The surface of YehS, an uncharacterized protein from Escherichia coli, poses a problem of mixed chemistry. At the site considered here, flexible lysines and arginines lie among hydrophobic side chains and a few acids, so a binder must cover nonpolar surface while compensating any charged group it takes out of water.

The target sequence is: MLSNDILRSVRYILKANNNDLVRILALGNVEATAEQIAVWLRKEDEEGFQRCPDIVLSSFLNGLIYEKRGKDESAPALEPERRINNNIVLKKLRIAFSLKTDDILAILTEQQFRVSMPEITAMMRAPDHKNFRECGDQFLRYFLRGLAARQHVKKG

The starting design, a 72-residue helical minibinder, is: MKNYLPYYFAQDNEKELFKVLAEVLAGQGVKLEFDNEDQEQAFLEAVADKWIENGGEPSPEEIKEIYEKVKQ

Structure prediction before any mutation:
């Protein structure tokens, strides 16, 4: 999936406006204007579309972790990845939204996407581990959709 | 206190994560070792789940409890 598509999906999950996204990205140590954010939210077939750099999405997701979880001043800073893949996106979203492994399985089950617990845990390992499993585009699409559904249902 | 979760999940630093966990367990009088990869995987997932529950790094006592449960 393009980083633009992931950014749009996360914006939808958060019900965020462009200024919210600017603030979150700043928490990840990247300054951008609301206008630049609007460009990165464009679909590939829209006039003025520009690819969102992987490092921008990575930094944004680190900023989201800080906003949702708080920043532990005693811990090493989260470093943005130069190249991002679906596994990294899944891992960062898990942290940001406080999802245990069981929660990830439940989200996919609610979206009627068939997956096993061993497959999910394998997606969490380092890429050089022999049990590592790539997170496919379909898995990530259903996960993002299911996460949105959960976030939008509960408002007290 | 160290933030284990970003090293384990977000960065390719499992070797460093295990060094830190081994030091914590050694301070609790326990040597970190696994009989098989299933134990290793279960331990990492339980530590990560505890980090998520606590909103921060598990205590040395919590890490020891997790380790002992996995070894049973």
């Amino acid at each position: 999936m393009l980083s633009n598509d992931i950014l749009r999906s996360v914006r939808y999950i958060l019900k965020a406006n462009n200024n919210d996204l600017v603030r979150i990205l700043a928490l990840g140590n990247v300054e951008a204007t609301a206008e630049q954010i609007a460009v990165w939210l464009r679909k590939e077939d829209e006039e003025g579309f520009q690819r969102c750099p992987d490092i921008v999405l990575s930094s944004f997701l680190n900023g989201l972790i800080y906003e949702k979880r708080g920043k532990d001043e005693s811990a090493p800073a989260l470093e943005p990845e130069r190249r991002i893949n679906n596994n990294i996106v899944l891992k960062k979203l898990r942290i940001a939204f406080s999802l245990k492994t069981d929660d990830i399985l439940a989200i996919l089950t609610e979206q009627q996407f068939r997956v096993s617990m061993p497959e999910i845990t394998a997606m969490m390992r380092a890429p050089d581990h022999k049990n590592f499993r790539e997170c496919g585009d379909q898995f990530l699409r259903y996960f993002l959709r299911g996460l949105a559904a959960r976030q939008h249902v509960k408002k007290g | 206190m160290k933030n284990y979760l970003p090293y384990y999940f977000a960065q390719d630093n499992e070797k460093e994560l295990f060094k830190v966990l081994a030091e914590v367990l050694a301070g609790q009088g326990v040597k970190l070792e696994f009989d098989n990869e299933d134990q290793e995987q279960a331990f990492l997932e339980a530590v990560a789940d505890k980090w998520i529950e606590n909103g921060g790094e598990p205590s040395p006592e919590e890490i020891k409890e997790i380790y002992e449960k996995v070894k049973q």

All structures and effects described are computed predictions, untested by experiment. Each trial mutates the current lead, initially the starting design, and is judged against it.

The first trial puts leucine in place of Tyr8 and glutamate in place of Phe9 in the binder's first helix. Tyr8 only grazes target Met124, whereas Phe9 rests against target Lys91, Arg94, Ile95 and Met124. Predicted binding is weaker, and no reliable pose emerges. A carboxylate may be costly in this partly nonpolar patch, although the two mutations are not separated.

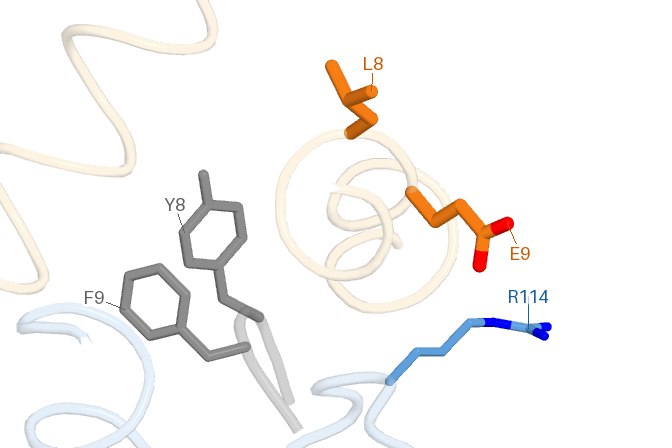
Leucine and glutamate replace Tyr8 and Phe9, with the old binder overlaid on the new pose, old side chains gray, new ones orange and target Arg114 blue. In every panel, a dashed line is a polar contact in that particular model; the text goes by what most predictions agree on, which may be fewer bonds.

Next come threonine in place of Met1, phenylalanine in place of Pro6 and tryptophan in place of Ile52. Met1 has no steady partner, Pro6 touches target Leu78, and Ile52, in the third helix, meets target Arg69, Arg94, Ser98, Leu99 and Lys100. The result is weaker predicted binding. The pose is uncertain, possibly because large rings crowd existing contacts.

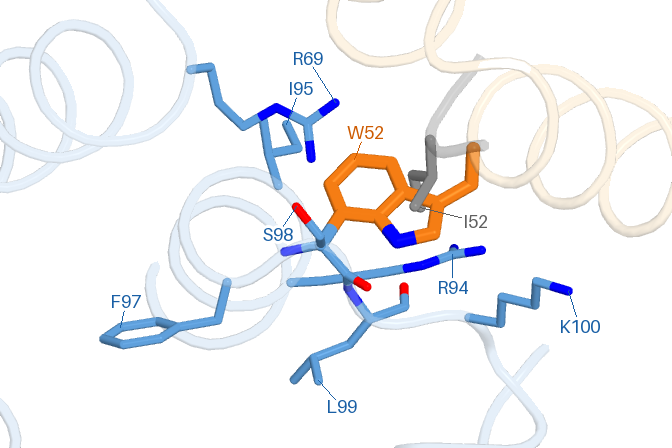
Tryptophan replaces Ile52 among target Arg69, Arg94, Ser98, Leu99 and Lys100.

Histidine in place of Glu14 alters a second-helix residue that forms a salt bridge with target Arg125 and a hydrogen bond to the backbone of target Ala126. Predicted binding is probably weaker. No dependable pose results, though a mostly neutral histidine would be unlikely to preserve the bridge.

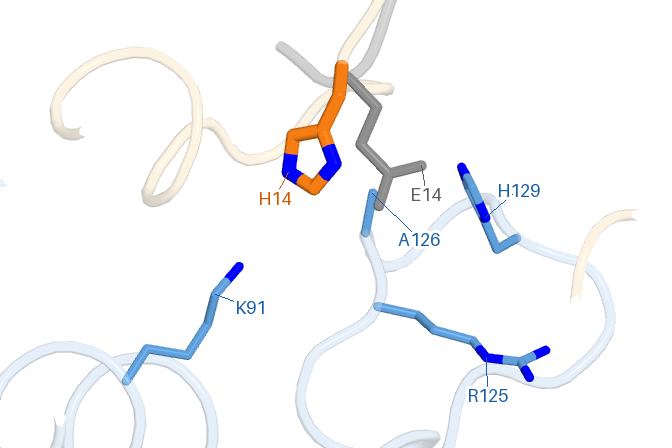
Histidine replaces Glu14 near target Lys91, Arg125, Ala126 and His129.

Tryptophan in place of Gly55 enlarges a loop residue that just brushes target Arg69. Predicted binding is essentially unchanged. The binder sits differently, and the indole finds no lasting partner.

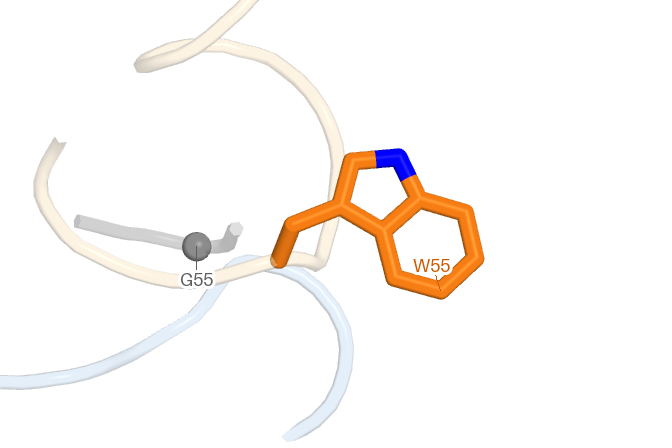
Tryptophan replaces Gly55, with the old binder overlaid on the new pose and no target residue near enough to draw.

Another trial combines glutamate in place of Ala10, glutamine in place of Glu37 and tyrosine in place of Leu44. Ala10 lightly touches target Glu81 and Lys92, and Leu44 grazes target Arg125, while Glu37 pairs with target Lys130 and hydrogen-bonds to target Asn131. Binding is predicted to be weaker, with some doubt. The lost charge pair may contribute, but the pose is too uncertain to say.

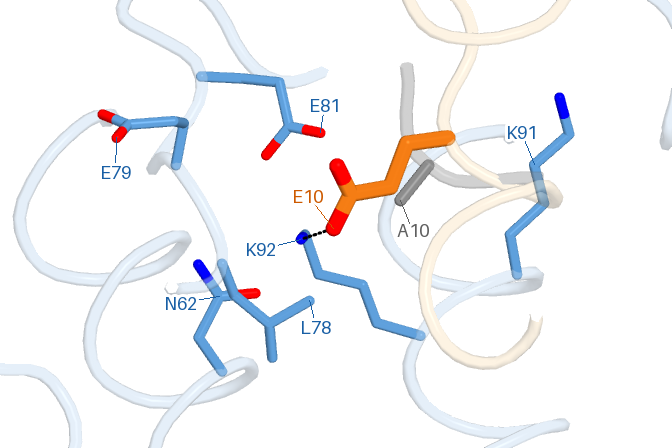
Glutamate replaces Ala10 near target Glu79, Glu81, Lys91 and Lys92.

Glutamate in place of Tyr4, which lacks a steady contact, is paired with histidine in place of Glu14, the partner of target Arg125. Predicted binding is weaker, with no settled pose. This agrees with histidine alone and leaves the effect of position 4 unclear.

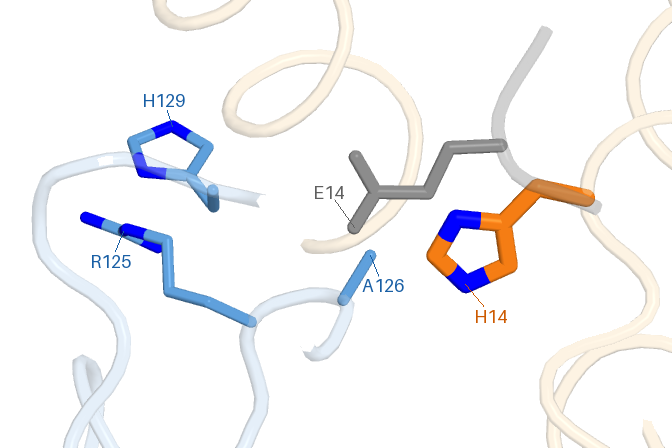
Histidine replaces Glu14 beside target Arg125, Ala126 and His129.

Histidine in place of Asp12 and tyrosine in place of Leu44 change two marginal contacts, with the target's Ala126 to Asp128 stretch and its Arg125, respectively. The pair gives weaker predicted binding. The binder cannot be placed reliably, and such faint contacts do not explain the loss.

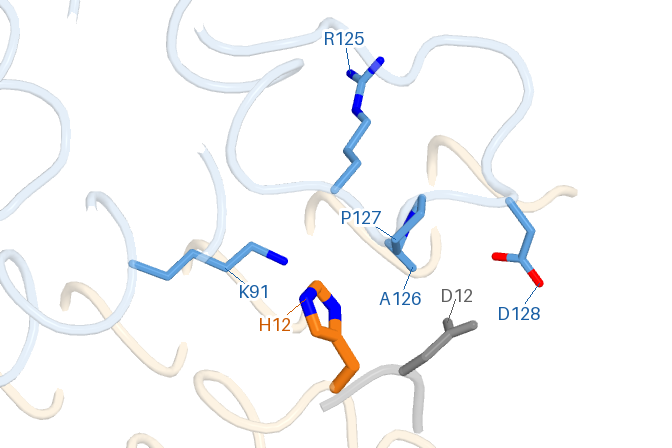
Histidine replaces Asp12 near target Lys91, Ala126, Pro127 and Asp128.

With tryptophan in place of Glu14 and serine in place of Gln41, two partners of target Arg125 change together; Gln41 also touches target Thr121. Predicted binding stays about level, although the pose is unresolved. Glu14 thus appears dispensable in some combinations, for reasons the contacts do not reveal.

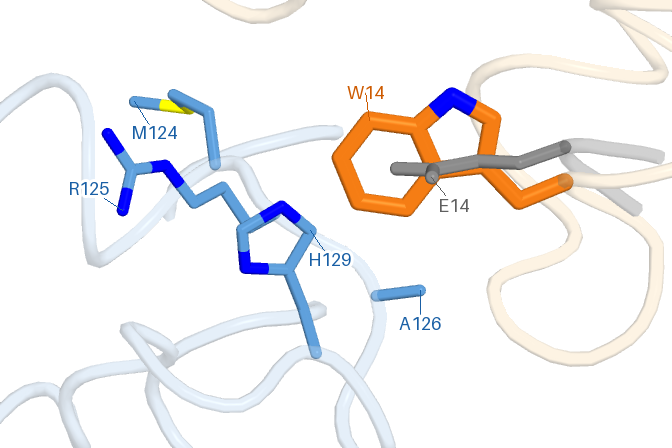
Tryptophan replaces Glu14 near target Met124, Arg125, Ala126 and His129.

Tyrosine in place of Glu14 is then tried alone, again beside target Arg125 and Ala126. Predicted binding is probably weaker, and no clear pose forms. The acid seems preferable to either single replacement, perhaps for its salt bridge, though the preceding trial suggests that its loss can be offset.

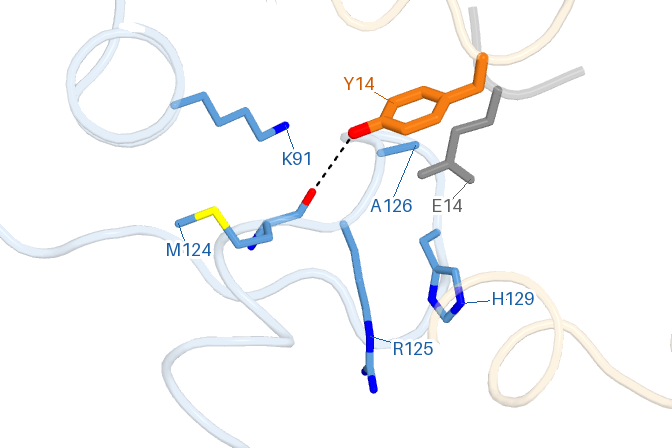
Tyrosine replaces Glu14 near target Lys91, Arg125 and Ala126.

The next trial introduces serine in place of Met1, glutamate in place of Tyr4 and isoleucine in place of Ala48. The first two have no steady partners, and Ala48, in the third helix, scarcely reaches target Arg94. Predicted binding is much stronger, and this design becomes the current lead. Ser1 lies against target Ser74 and Ala75, Glu4 against target Pro76, and Ile48 against target Arg94. Binder Tyr7 gains contact with target Tyr66, Ala75 and Leu78, while binder Glu37 loses its hydrogen bond to target Asn131. Closer packing in both regions plausibly explains the gain, which cannot be credited to one mutation.

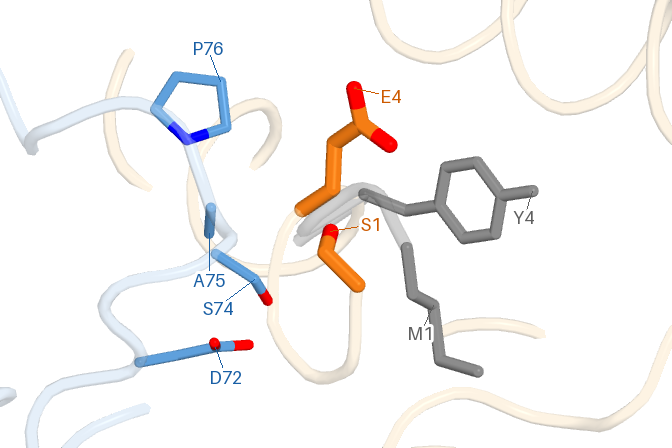
Serine and glutamate replace Met1 and Tyr4 alongside target Asp72, Ser74, Ala75 and Pro76.

Alanine in place of Pro6 accompanies asparagine in place of Gln41. In the current lead, Pro6 touches target Ile95, and Gln41 hydrogen-bonds to the target's Arg125 and Thr121 backbone. Predicted binding is stronger, so both mutations are carried forward. Ala6 keeps the Ile95 contact and Asn41 the bond to Arg125, while binder Glu37 and Glu40 settle against target His129 and Arg125, respectively. Alanine may suit the helix better, or the shorter amide may give its neighbors room.

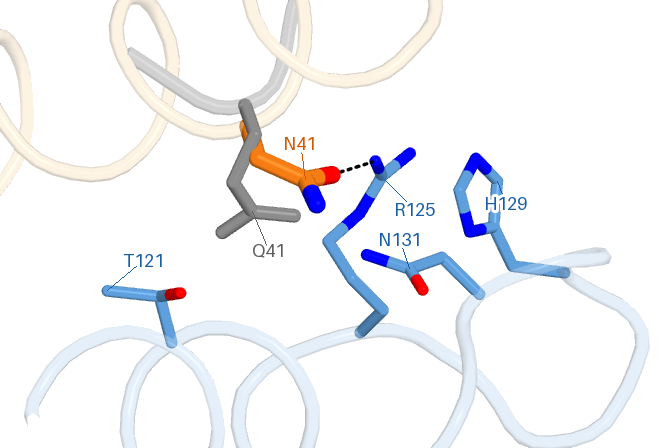
Asparagine replaces Gln41 near target Thr121, Arg125, His129 and Asn131.

Leucine in place of Asn3, arginine in place of Glu40 and glutamate in place of Ile48 follow. The Asn3 backbone bonds to target Asp72, Glu40 forms a salt bridge with target Arg125, and Ile48 leans on target Arg94. Predicted binding is far weaker, without a credible pose. Charge repulsion at position 40 and lost nonpolar packing at 48 are both plausible causes.

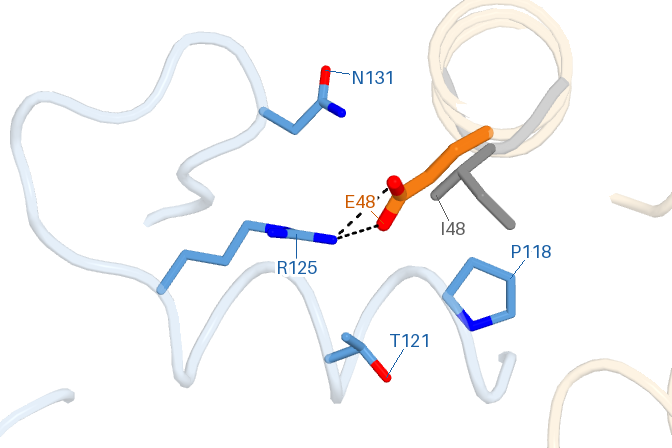
Glutamate replaces Ile48, with the old binder overlaid on the new pose and target Pro118, Thr121, Arg125 and Asn131 drawn.

Leucine in place of Asn3 recurs with tryptophan in place of Phe9, changing the contacts with target Asp72 and the patch around target Ile95. Binding is predicted to be weaker. Trp9 retains the packing partners of phenylalanine and adds hydrogen bonds with target Lys91 and Met124, but Leu3 holds nothing steadily, and binder Ser1, Lys2 and Tyr7 lose their bonds to Asp72. These losses may outweigh the additions, and either mutation could be responsible.

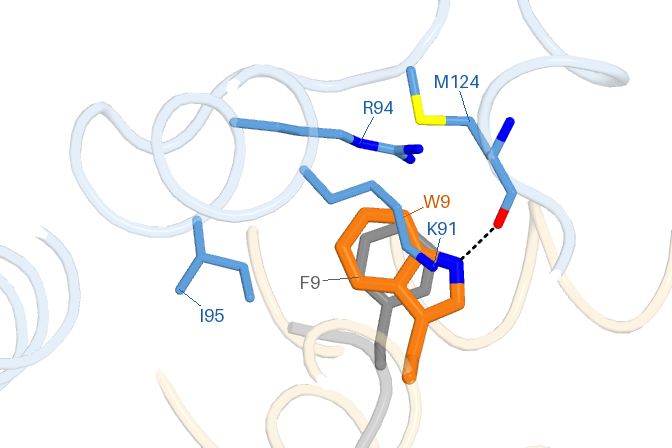
Tryptophan replaces Phe9 among target Lys91, Arg94, Ile95 and Met124.

Arginine in place of Asn41 changes an amide that hydrogen-bonds to target Arg125. This single mutation makes predicted binding much weaker. No trustworthy pose remains, but a long cation probably repels Arg125 where neutral glutamine and asparagine can bond to it.

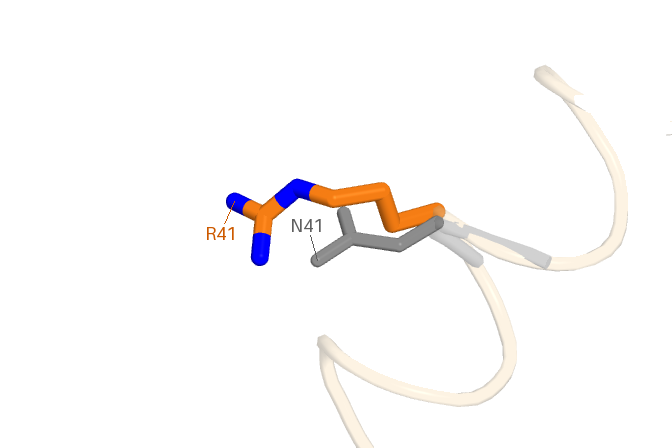
Arginine replaces Asn41, with the old binder overlaid on the new pose and no target residue within drawing distance.

Aspartate in place of Tyr7 exchanges a first-helix residue that touches the target's Tyr66, Asp72, Ala75 and Leu78 and bonds to its backbone at Gly70 and Asp72. Predicted binding is stronger, and the mutation joins the current lead. Asp7 keeps the Leu78 contact and forms a salt bridge with target Arg69, which binder Asn3 now also touches. The binder's first three residues release their bonds to Asp72, and its Glu37 gains one to target His129. The new charge pair seems to be worth more than the ring's broader contacts.

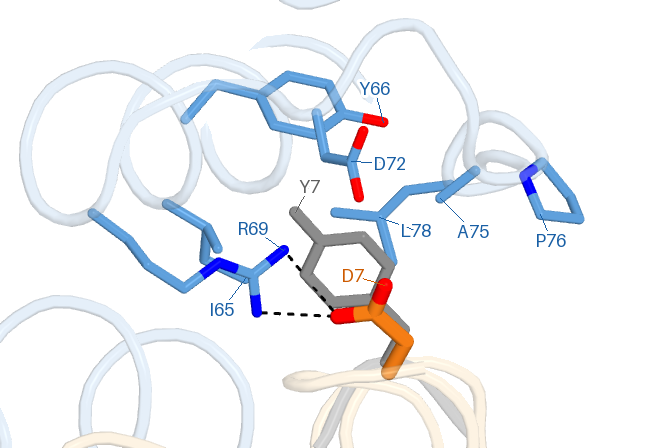
Aspartate replaces Tyr7 near target Tyr66, Arg69, Asp72 and Leu78.

A further trial places tyrosine in place of Asp7, histidine in place of Glu14 and leucine in place of Phe18. The acids pair with target Arg69 and Arg125, respectively, and Phe18 only skims the latter. Predicted binding is far weaker. Tyr7 regains its earlier contacts and His14 hydrogen-bonds to target Lys91, but both salt bridges disappear, a likely cost. Leu18 has no steady partner, and binder Phe9 parts from target Met124.

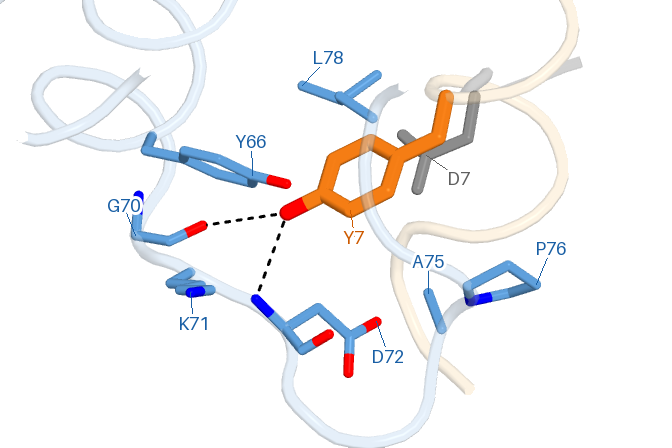
Tyrosine replaces Asp7 beside target Tyr66, Gly70, Asp72 and Leu78.

Tyrosine in place of Asp7 and histidine in place of Glu14 are also tried with glutamine in place of Glu62, a fourth-helix residue without steady target contact. Here predicted binding is probably weaker. Tyr7 and His14 make much the same contacts as in the preceding trial, so the larger loss there may reflect Leu18, perhaps through poorer packing within the binder.

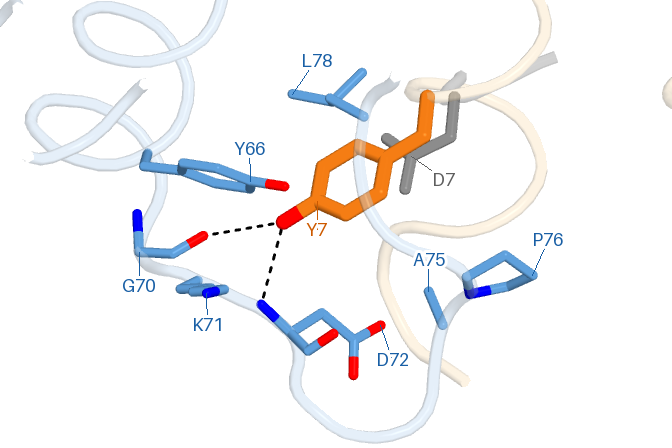
Tyrosine replaces Asp7 near target Gly70, Asp72, Ala75 and Leu78.

Tryptophan in place of Glu40, tyrosine in place of Ile48 and glutamate in place of Asp49 all alter the third helix. Glu40 engages target Arg125 and His129, Ile48 rests on target Arg94, and Asp49 pairs with that arginine while contacting target Lys100 and Thr101. Much weaker predicted binding results, with no well-defined pose. A lost salt bridge and crowding by larger side chains may both contribute.

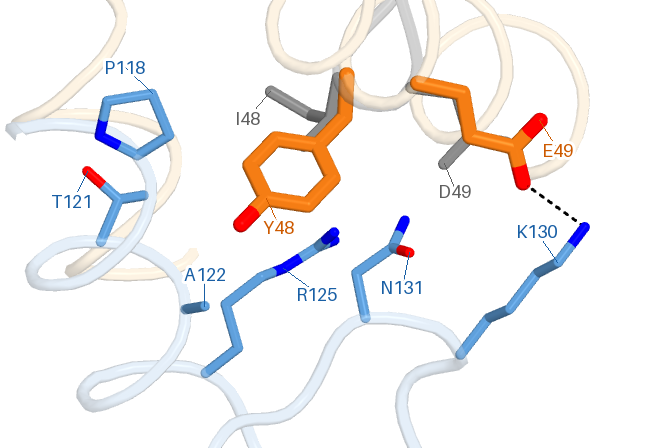
Tyrosine and glutamate replace Ile48 and Asp49, with the old binder overlaid on the new pose and target Thr121, Arg125 and Lys130 among the residues drawn.

The best design overall carries Ser1, Glu4, Ala6, Asp7, Asn41 and Ile48, has a confidently modelled interface, and is predicted to bind much more strongly than the start. Its sequence is: SKNELADYFAQDNEKELFKVLAEVLAGQGVKLEFDNEDQENAFLEAVIDKWIENGGEPSPEEIKEIYEKVKQ

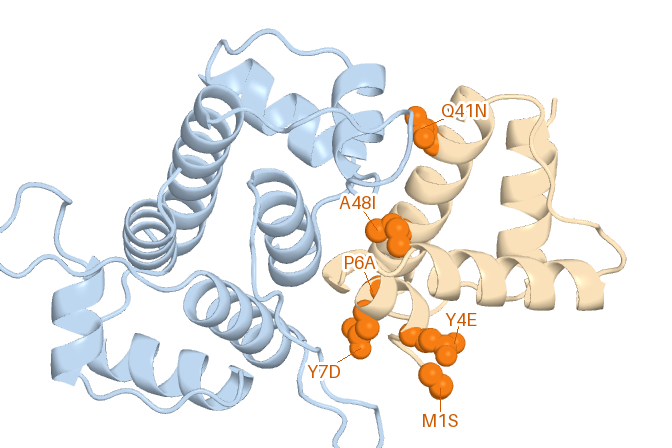
The final complex shows the target in pale blue and the binder in pale orange, with side chains that differ from the start as orange spheres.

The predictions favor a binder that surrounds a compact hydrophobic contact with acids. Binder Phe9, Ile48, Trp51 and Ile52 supply the packing around the target's Arg94, Ile95 and Leu99. Around them, Asp7 pairs with target Arg69, Asp12 with target Lys91, Glu45 and Asp49 with target Arg94, and Glu53 with target Lys100. Target Arg125 is held by binder Glu14 and Glu40, together with a neutral amide at position 41.

Single mutations support an acid at 7, the avoidance of arginine at 41 and, less firmly, glutamate at 14; the other preferences rest on combined mutations or modelled contacts alone. With that caveat, the predictions argue against positive charge facing target Arg125, acids at the packing positions 9 and 48, and bulkier aromatic side chains at 9, 48 and 52.